The binder covered a mixed surface on a nitroreductase family deazaflavin-dependent oxidoreductase. This surface ran from a largely nonpolar region near the target's amino terminus, across several strands, to loops and a helix bearing aromatic and charged side chains. The binder was a 66-residue miniprotein with two helices. All structures and binding outcomes described here were computed predictions, not measurements.

Target sequence: MPPIERMLADVTGGRMQISSVFVPSLILTTRGAKSGLARDTVLMYTADGYGRAIVAGTNWAAPSHPAWTYNLLAHPEAEITVRGRRYVVRASVIDGDARDRVWRHLESQWPEYRAYERDSGRTARLFLLTLVRKLHG

Starting binder sequence: SPLEALQEAFSIVKGYEILLRMIFVAVVMERLGVSKEEARRLFRKMMSEIQKTYNRLAQKIREAEQ

The predicted pose of the binder on its target:
Amino acid sequence: MPPIERMLADVTGGRMQISSVFVPSLILTTRGAKSGLARDTVLMYTADGYGRAIVAGTNWAAPSHPAWTYNLLAHPEAEITVRGRRYVVRASVIDGDARDRVWRHLESQWPEYRAYERDSGRTARLFLLTLVRKLHG
Amino acid sequence: SPLEALQEAFSIVKGYEILLRMIFVAVVMERLGVSKEEARRLFRKMMSEIQKTYNRLAQKIREAEQ
């Protein structure tokens, strides 16, 4: 077993391969809340069923919310690019009692992900991105 | 395009963030003797700076293409 996969096996208790530690990312294109201009960022996401994905505004545990979360609050229709395919999505805020369930779902993919919220000293903004339509071309 | 290439490259790097964290934390704990939480904090700080740099470069390229 290559040294890197041995390290992964040791850390994960022998159940993970390199391919199983990959977390998919999307490119989120939002409309700037003040400028109105397109703003791109790369985010990890967690699938949540057909045409649905969850993104979290953890901002690496920084004390401020990431700009894209302000943009989605102001302009909830956005674009995502996933593996070169472009989609229009609409963002909705995940709040209240649903937050704990969503965090458990996120952490099934990224163990200890919610620690970023704790360490940030703020409540991380969580969004459900729902597919509106595919973009052609 | 240069923007698409940068986006693709960073998306791949970001997709392996858990692997990168595991390797970084293991090496830093062993070689520097710091706690797991300290190693994780160093990793988060490094990745935050990389993300900021990526965001700035991507935005400059997008603006130049307009």
């Amino acid at each position: 077993m290559p040294p890197i996969e041995r390290m992964l096996a040791d850390v994960t208790g022998g159940r993970m391969q390199i391919s199983s530690v990959f977390v998919p990312s999307l490119i989120l294109t939002t409309r700037g809340a003040k400028s109105g201009l397109a703003r791109d960022t790369v985010l990890m996401y967690t699938a949540d069923g057909y045409g649905r994905a969850i993104v979290a505004g953890t901002n690496w545990a920084a004390p401020s919310h990431p700009a894209w979360t302000y943009n989605l609050l102001a302009h909830p229709e956005a674009e995502i690019t996933v593996r070169g395919r472009r989609y229009v999505v609409r963002a909705s805020v995940i709040d209240g009692d649903a937050r704990d369930r969503v965090w458990r779902h996120l952490e099934s993919q990224w163990p200890e992900y919610r620690a970023y919220e704790r360490d940030s000293g703020r409540t991380a903004r969580l969004f459900l991105l729902t597919l509106v339509r595919k973009l052609h071309g | 395009s240069p923007l698409e290439a940068l986006q693709e490259a960073f998306s791949i790097v970001k997709g392996y963030e858990i692997l990168l964290r595991m390797i970084f934390v293991a090496v830093v704990m062993e070689r520097l003797g710091v706690s797991k939480e300290e190693a994780r904090r160093l990793f988060r700080k490094m990745m935050s700076e990389i993300q900021k740099t990526y965001n700035r470069l991507a935005q400059k390229i997008r603006e130049a293409e307009q």

In the starting model, the binder's first helix lay along the target's nonpolar residues, with Gly15 making a backbone-to-backbone hydrogen bond to target Val23. The second helix leaned on target Trp60 and formed salt bridges with target Asp40, Glu112 and Asp119. Each variant was made from the best design so far and compared with it. Substitutions came in pairs, so an outcome belonged to both together.

The first variant changed serine 48 to asparagine and tyrosine 54 to aspartate. These second-helix residues had rested on target Trp60 and Val42, respectively. Carrying both substitutions, the binder was predicted to interact more weakly than the starting design. No reliable pose emerged, although a carboxylate would plausibly be a poor partner for a nonpolar valine.

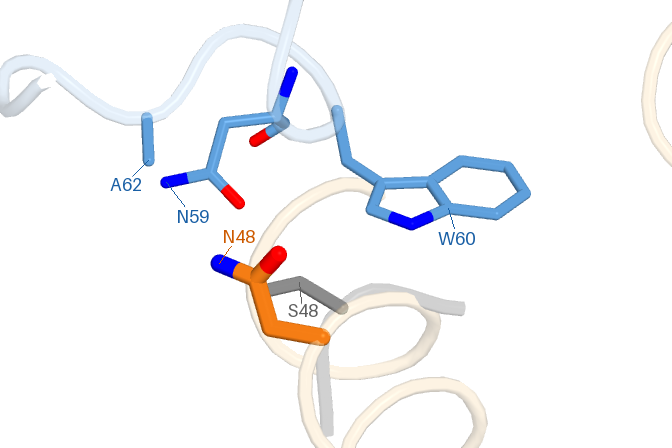
Serine 48 to asparagine near target Asn59, Trp60 and Ala62, with the old side chain gray, the new one orange and the target's residues blue. The close-ups each come from a single predicted structure, whose polar contacts are dashed; some don't hold up in repeat predictions, and the text doesn't count them.

Next came leucine 19 to tyrosine and tyrosine 54 to asparagine. Leu19, on the first helix, had nestled among target Leu8, Ile18 and Val21, while Tyr54 touched target Val42. With these substitutions, the binder was expected to bind worse. Its placement was uncertain, but a large ring with a hydroxyl may have fitted that aliphatic cluster badly.

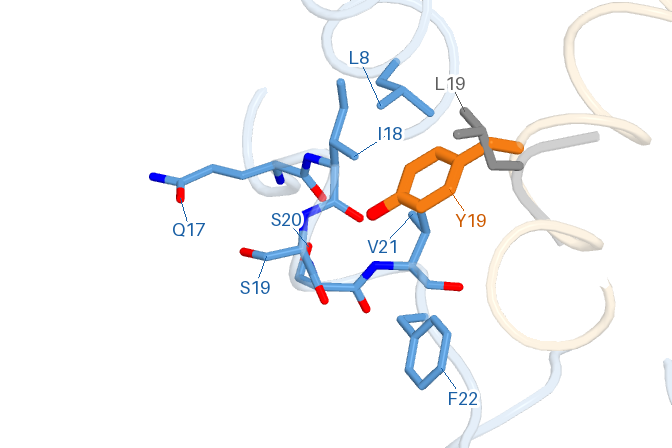
Leucine 19 to tyrosine near target Leu8, Ile18 and Val21, with the variant laid onto the earlier design's pose.

Another variant combined serine 11 to glutamate with serine 48 to glycine. Ser11 had only grazed target Ser25, Ile27 and Val42, and Ser48 lay on target Trp60. When these were applied, predicted binding persisted about unchanged, and the pair was not kept. The model gave no dependable contacts, though the tie suggested that neither serine contributed much.

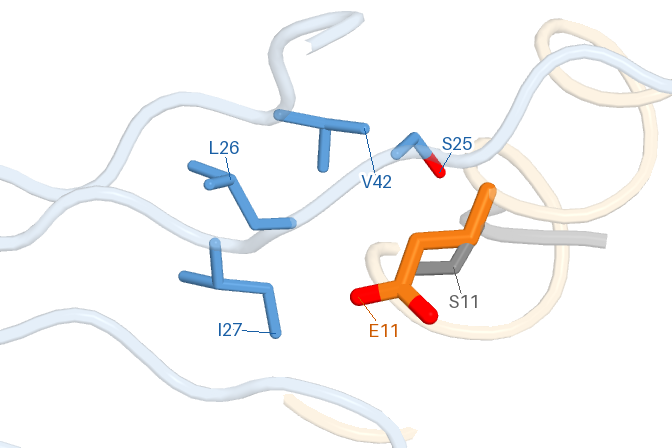
Serine 11 to glutamate beside target Ser25, Ile27 and Val42.

Glycine 15 to isoleucine was paired with isoleucine 18 to valine. Gly15 had supplied the backbone bond to target Val23, and binder Ile18 touched target Val23 and Trp110. Our calculations indicated that the pair disfavored complex formation. The pose was unresolved, but a side chain at position 15 might have hindered the close approach of the two backbones.

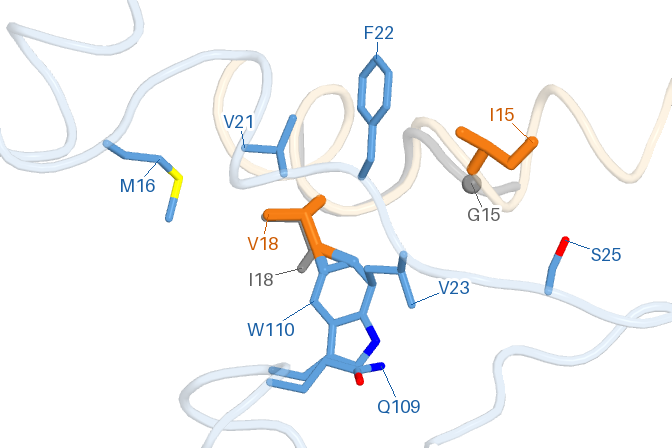
Glycine 15 to isoleucine and isoleucine 18 to valine near target Phe22, Val23 and Trp110.

Lysine 14 to arginine came with glutamine 51 to glutamate. Lys14 had lain across target Val42, Met44 and Trp60, while Gln51 brushed target Thr41, Val42 and Trp60. The pair left predicted affinity about the same and was set aside. Arg14 hydrogen-bonded to the backbone of Val42, and Glu51 to Trp60. Losses elsewhere, including the bond from binder Gln7 to target Asp40, may have offset these gains.

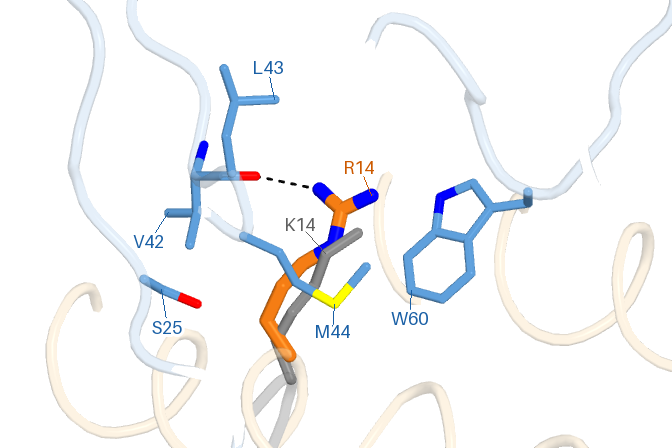
Lysine 14 to arginine among target Val42, Met44 and Trp60.

Lysine 14 to arginine was then tried with tyrosine 16 to glutamine. Lys14 had the same partners, and Tyr16 leaned on target Phe22. Here too, computed binding stayed roughly put, and neither substitution was retained. No trustworthy pose was available, but the two ties suggested that position 14 tolerated either long, basic side chain.

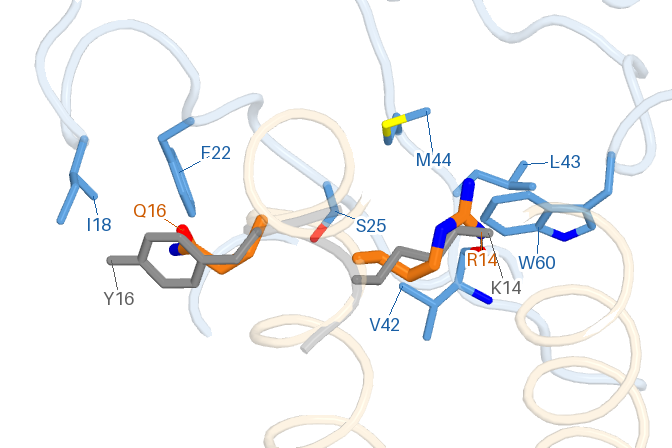
Lysine 14 to arginine and tyrosine 16 to glutamine near target Phe22, Val42 and Trp60.

The next variant changed tyrosine 16 to histidine and arginine 62 to asparagine. Tyr16 had touched target Phe22, while Arg62, late in the second helix, contacted target Ala38 and paired with target Asp40. Carrying these, the binder formed a weaker predicted interaction. The model could not place it securely, but a neutral asparagine could not have preserved the salt bridge.

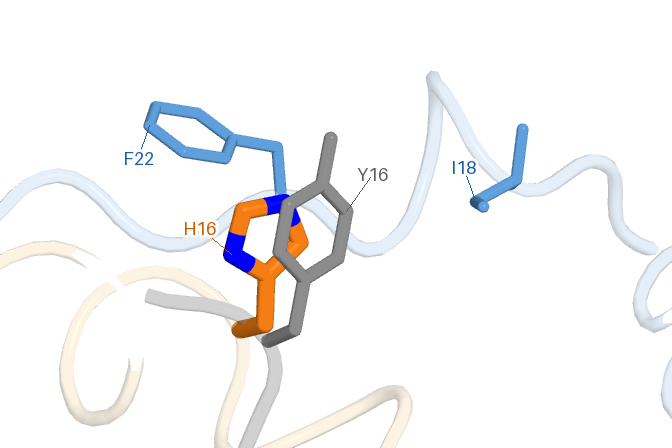
Tyrosine 16 to histidine beside target Ile18 and Phe22.

Isoleucine 18 to arginine was combined with alanine 26 to glycine. The isoleucine had sat against target Val23 and Trp110, and the alanine against target Met7. With both made, the binder was expected to bind worse. The geometry remained uncertain; a charge in nonpolar surroundings and a helix-loosening glycine were both plausible costs.

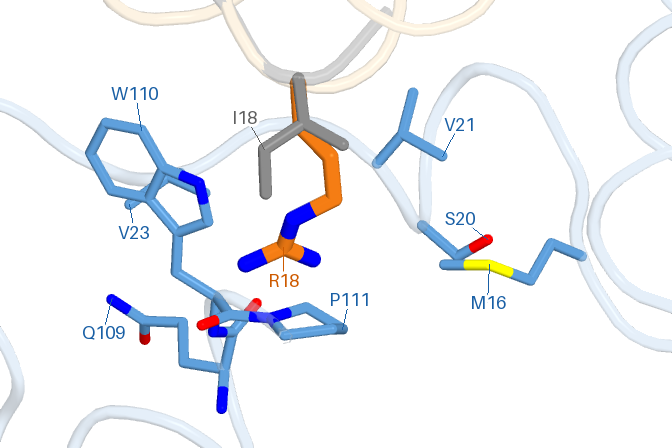
Isoleucine 18 to arginine near target Val23 and Trp110, with the variant laid onto the earlier design's pose.

Glutamate 17 to lysine came with isoleucine 23 to lysine. Glu17 had lain against target Met44, Trp60 and Trp110, and Ile23 against target Ile4 and Met7. When these were applied, modelled binding weakened. No clear pose resulted, though reversing one charge and adding another at a greasy contact could each have hurt.

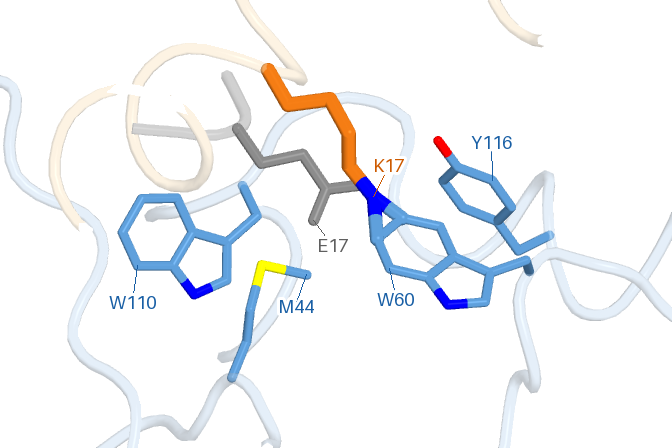
Glutamate 17 to lysine among target Met44, Trp60 and Trp110.

Isoleucine 18 to leucine was paired with arginine 44 to tryptophan. Binder Ile18 had touched target Val23 and Trp110, while Arg44 contacted target Ala61 and Tyr116 and formed a salt bridge with target Asp119. Our calculations indicated that this pair strongly favored complex formation, and it became the best design so far. Trp44 spread over target Trp60, Ala61, Ala62 and Pro63. Leu18 turned to target Met44 and Tyr116, and binder Glu17 gained a backbone hydrogen bond with Tyr116. Covering the loop with a broad ring may have outweighed the lost salt bridge, although the leucine's share could not be separated.

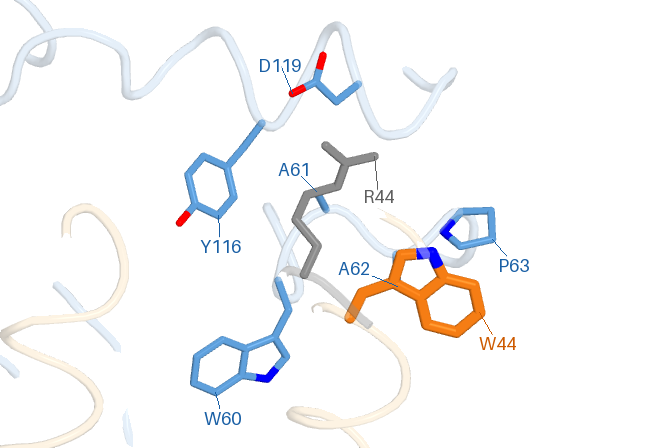
Arginine 44 to tryptophan at target Trp60, Ala61, Ala62 and Pro63.

On this new background, phenylalanine 10 to tyrosine came with tyrosine 16 to leucine. Phe10 had touched target Val42, and Tyr16 now covered target Ile18, Val21 and Phe22. The pair lowered predicted affinity sharply. Tyr10 hydrogen-bonded to the backbone of Val42 and Leu16 met target Leu8 and Val21, but the binder shifted, losing Glu17's backbone bond and Leu18's packing with target Tyr116. The new contacts apparently did not repay that displacement.

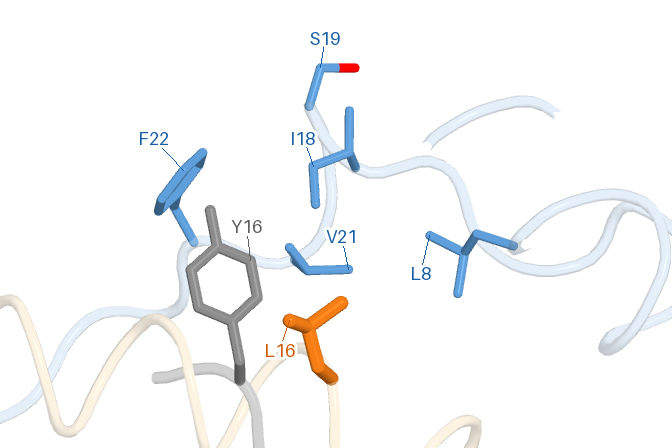
Tyrosine 16 to leucine near target Leu8, Val21 and Phe22.

Glycine 15 to arginine was then combined with tyrosine 16 to leucine. Gly15 had bonded to the backbone of target Val23, with Tyr16 on target Ile18, Val21 and Phe22. Computed binding went down. Arg15 kept the backbone bond and reached target Phe22 and Ser25, so glycine was not required for that bond. Leu16, however, held only Phe22, and the same two Tyr116 contacts disappeared, which may explain the decline.

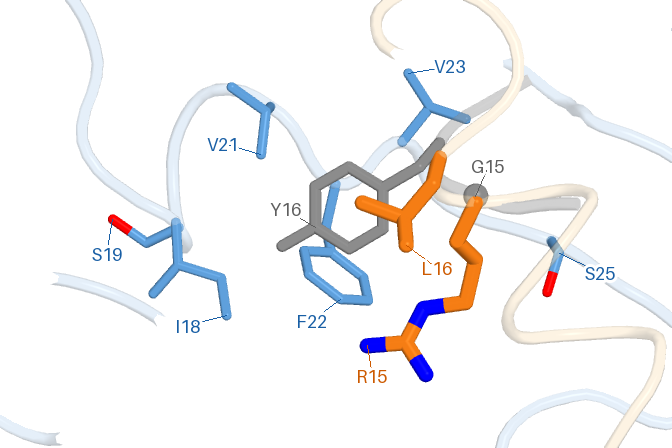
Glycine 15 to arginine and tyrosine 16 to leucine near target Phe22, Val23 and Ser25.

The following variant changed methionine 22 to lysine and glutamine 51 to glutamate. By now Met22 only skimmed target Val11, and Gln51 skimmed target Thr41 and Trp60. Carrying both, the binder formed a stronger predicted interaction and became the best design so far. Lys22 made a salt bridge with target Glu112, Glu51 packed against and hydrogen-bonded to Trp60, and binder Leu18 picked up target Trp110. Two underused positions had found complementary partners. Glu51 had earlier appeared in a tie, so its benefit may have depended on context, or Lys22 may have mattered more.

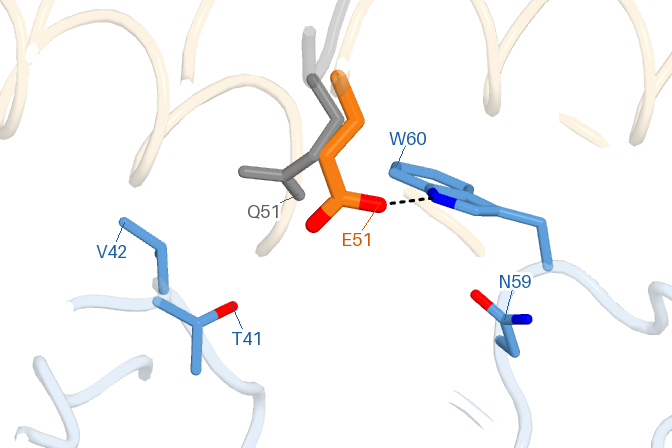
Glutamine 51 to glutamate near target Thr41, Val42 and Trp60.

Tyrosine 16 to aspartate came with tyrosine 54 to phenylalanine. Tyr16 had lain on target Val21 and Phe22, and Tyr54 on target Val42. With these made, the binder was expected to bind far worse. Asp16 made only glancing contact with target Ile18 and Ser19, and Phe54 with Val42. The binder moved and lost its backbone bond to target Val23. A short, charged side chain probably could not replace the ring on that nonpolar patch.

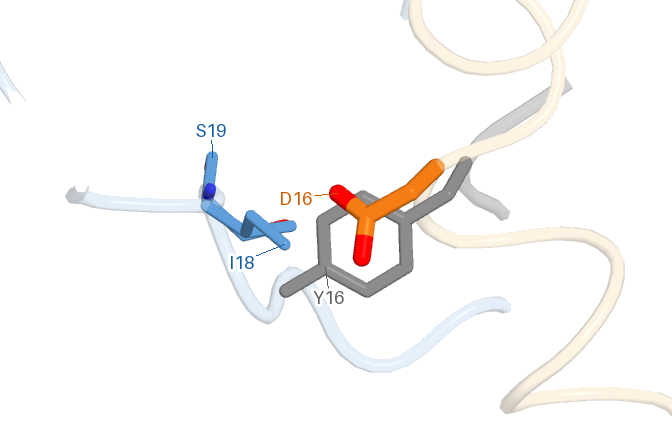
Tyrosine 16 to aspartate near target Ile18 and Ser19, with the old binder laid onto the new pose.

Glycine 15 to histidine was paired with phenylalanine 43 to leucine. Gly15 had bonded to target Val23, and Phe43, on the second helix, touched target Trp60. When these were applied, modelled binding weakened greatly. His15 kept the backbone bond and reached target Phe22 and Ser25, while Leu43 still touched Trp60. Yet binder Lys14 lost Trp60, and binder Glu17 lost its packing and backbone bond with target Tyr116, retaining a different hydrogen bond there. Added bulk at position 15 or the missing ring at 43 may have unsettled these contacts.

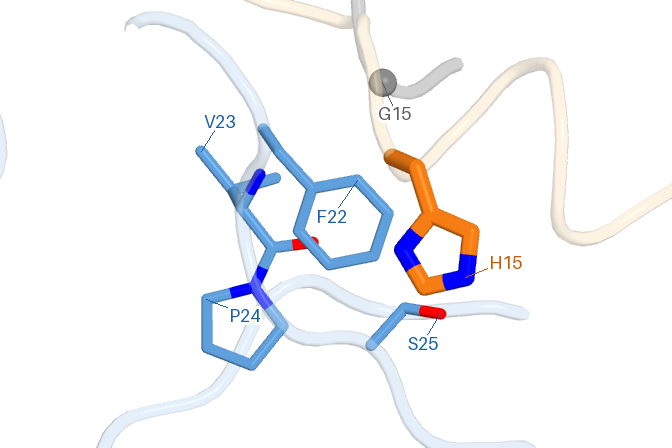
Glycine 15 to histidine beside target Phe22, Val23 and Ser25.

Glutamate 8 to lysine came with phenylalanine 10 to tryptophan. Glu8 had no persistent target contact, and Phe10 rested on target Val42. Our calculations indicated that the pair favored complex formation, making it the best design so far. Trp10 spanned Val42 and target Trp60, while Lys8 still had no steady partner. Binder Tyr16 gained a hydrogen bond to the backbone of target Ile18, and binder Tyr54 lost its packing on Val42. The larger ring was the likelier cause, though an indirect effect of the lysine remained possible.

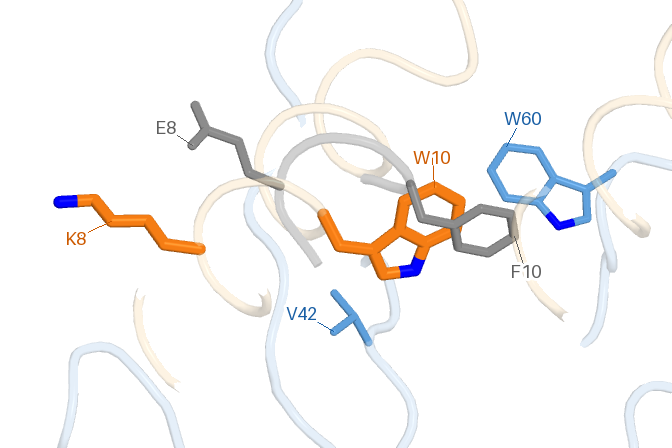
Glutamate 8 to lysine and phenylalanine 10 to tryptophan, shown with target Val42 and Trp60.

Isoleucine 12 to alanine was combined with arginine 21 to valine. Ile12 had just brushed target Phe22, whereas Arg21 lay on target Tyr116 and formed a salt bridge with target Asp119. The pair reduced predicted affinity greatly. Ala12 still brushed Phe22, but Val21 of the binder made no lasting contact, and binder Glu17 lost its backbone bond with Tyr116. Removing the arginine's reach and charge was the more likely cause.

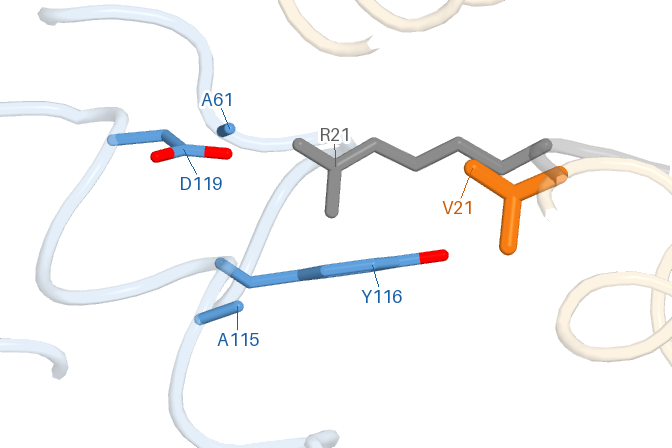
Arginine 21 to valine near target Tyr116 and Asp119.

Leucine 19 to arginine came with arginine 40 to histidine. Leu19 had packed against target Leu8 and Val21, while Arg40 paired with target Asp119 but sat near the like charge of target Arg118. Computed binding fell. His40 escaped that repulsion but lost the salt bridge, and Arg19 found no stable partner. The binder shifted and gave up its bonds to the backbones of target Val23 and Ile18, perhaps because a nonpolar anchor had become charged.

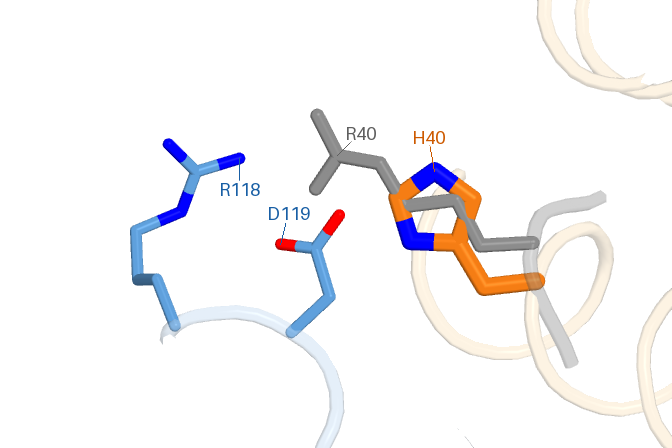
Arginine 40 to histidine beside target Arg118 and Asp119.

Tryptophan 44 to tyrosine was paired with tyrosine 54 to phenylalanine. Trp44 had covered target Trp60 through Pro63, while Tyr54 now only grazed target Val42. Carrying these, the binder formed a weaker predicted interaction. Phe54 packed on Val42, and Tyr44 reached target Trp60, Ala61 and Tyr116 but left Ala62 and Pro63. The binder slid and lost its backbone bond to target Val23. The smaller ring may have covered the loop less well, although both variants containing Phe54 had shifted, leaving the cause open.

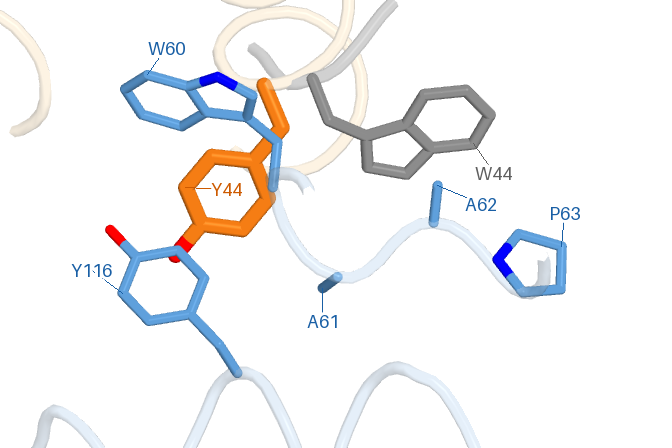
Tryptophan 44 to tyrosine near target Trp60, Ala61, Pro63 and Tyr116.

The best design overall therefore carried isoleucine 18 to leucine, arginine 44 to tryptophan, methionine 22 to lysine, glutamine 51 to glutamate, glutamate 8 to lysine and phenylalanine 10 to tryptophan. It was predicted to bind far better than the starting design, and its interface was modelled with confidence.

Final binder sequence: SPLEALQKAWSIVKGYELLLRKIFVAVVMERLGVSKEEARRLFWKMMSEIEKTYNRLAQKIREAEQ

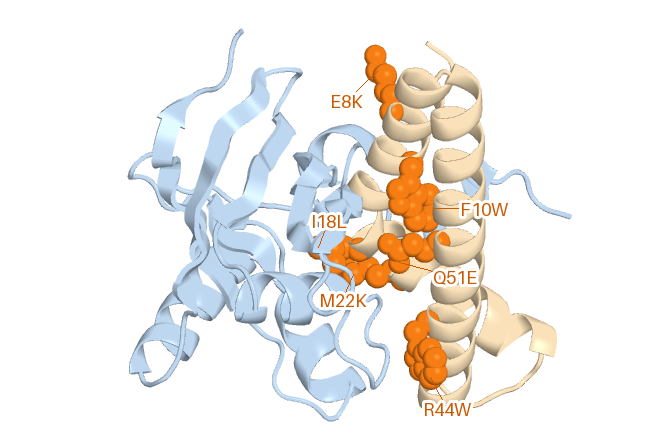
The whole final complex, with the target pale blue, the binder pale orange and the side chains that differ from the start as orange spheres.

The predictions favored surrounding target Trp60, with tryptophans at binder positions 10 and 44, Phe43 and Met47 alongside, a long basic residue at 14 and a hydrogen-bonding glutamate at 51. Along the first helix, they favored glycine at 15 against target Val23, tyrosine at 16 and leucine at 19 on the neighboring nonpolar patch, and Glu17 and Leu18 against target Tyr116. Around this core, they favored positive binder side chains facing target carboxylates: Arg21 and Arg40 at Asp119, Lys22 at Glu112 and Arg62 at Asp40.

With the caution that every substitution had a partner, the predictions argued against bulk at binder position 15, charge at the nonpolar positions 18, 19 and 23, a smaller ring at 44 and shortening Arg21. They also disfavored gaining a local contact at the price of moving the first helix off the target's Val23 backbone or away from its Tyr116.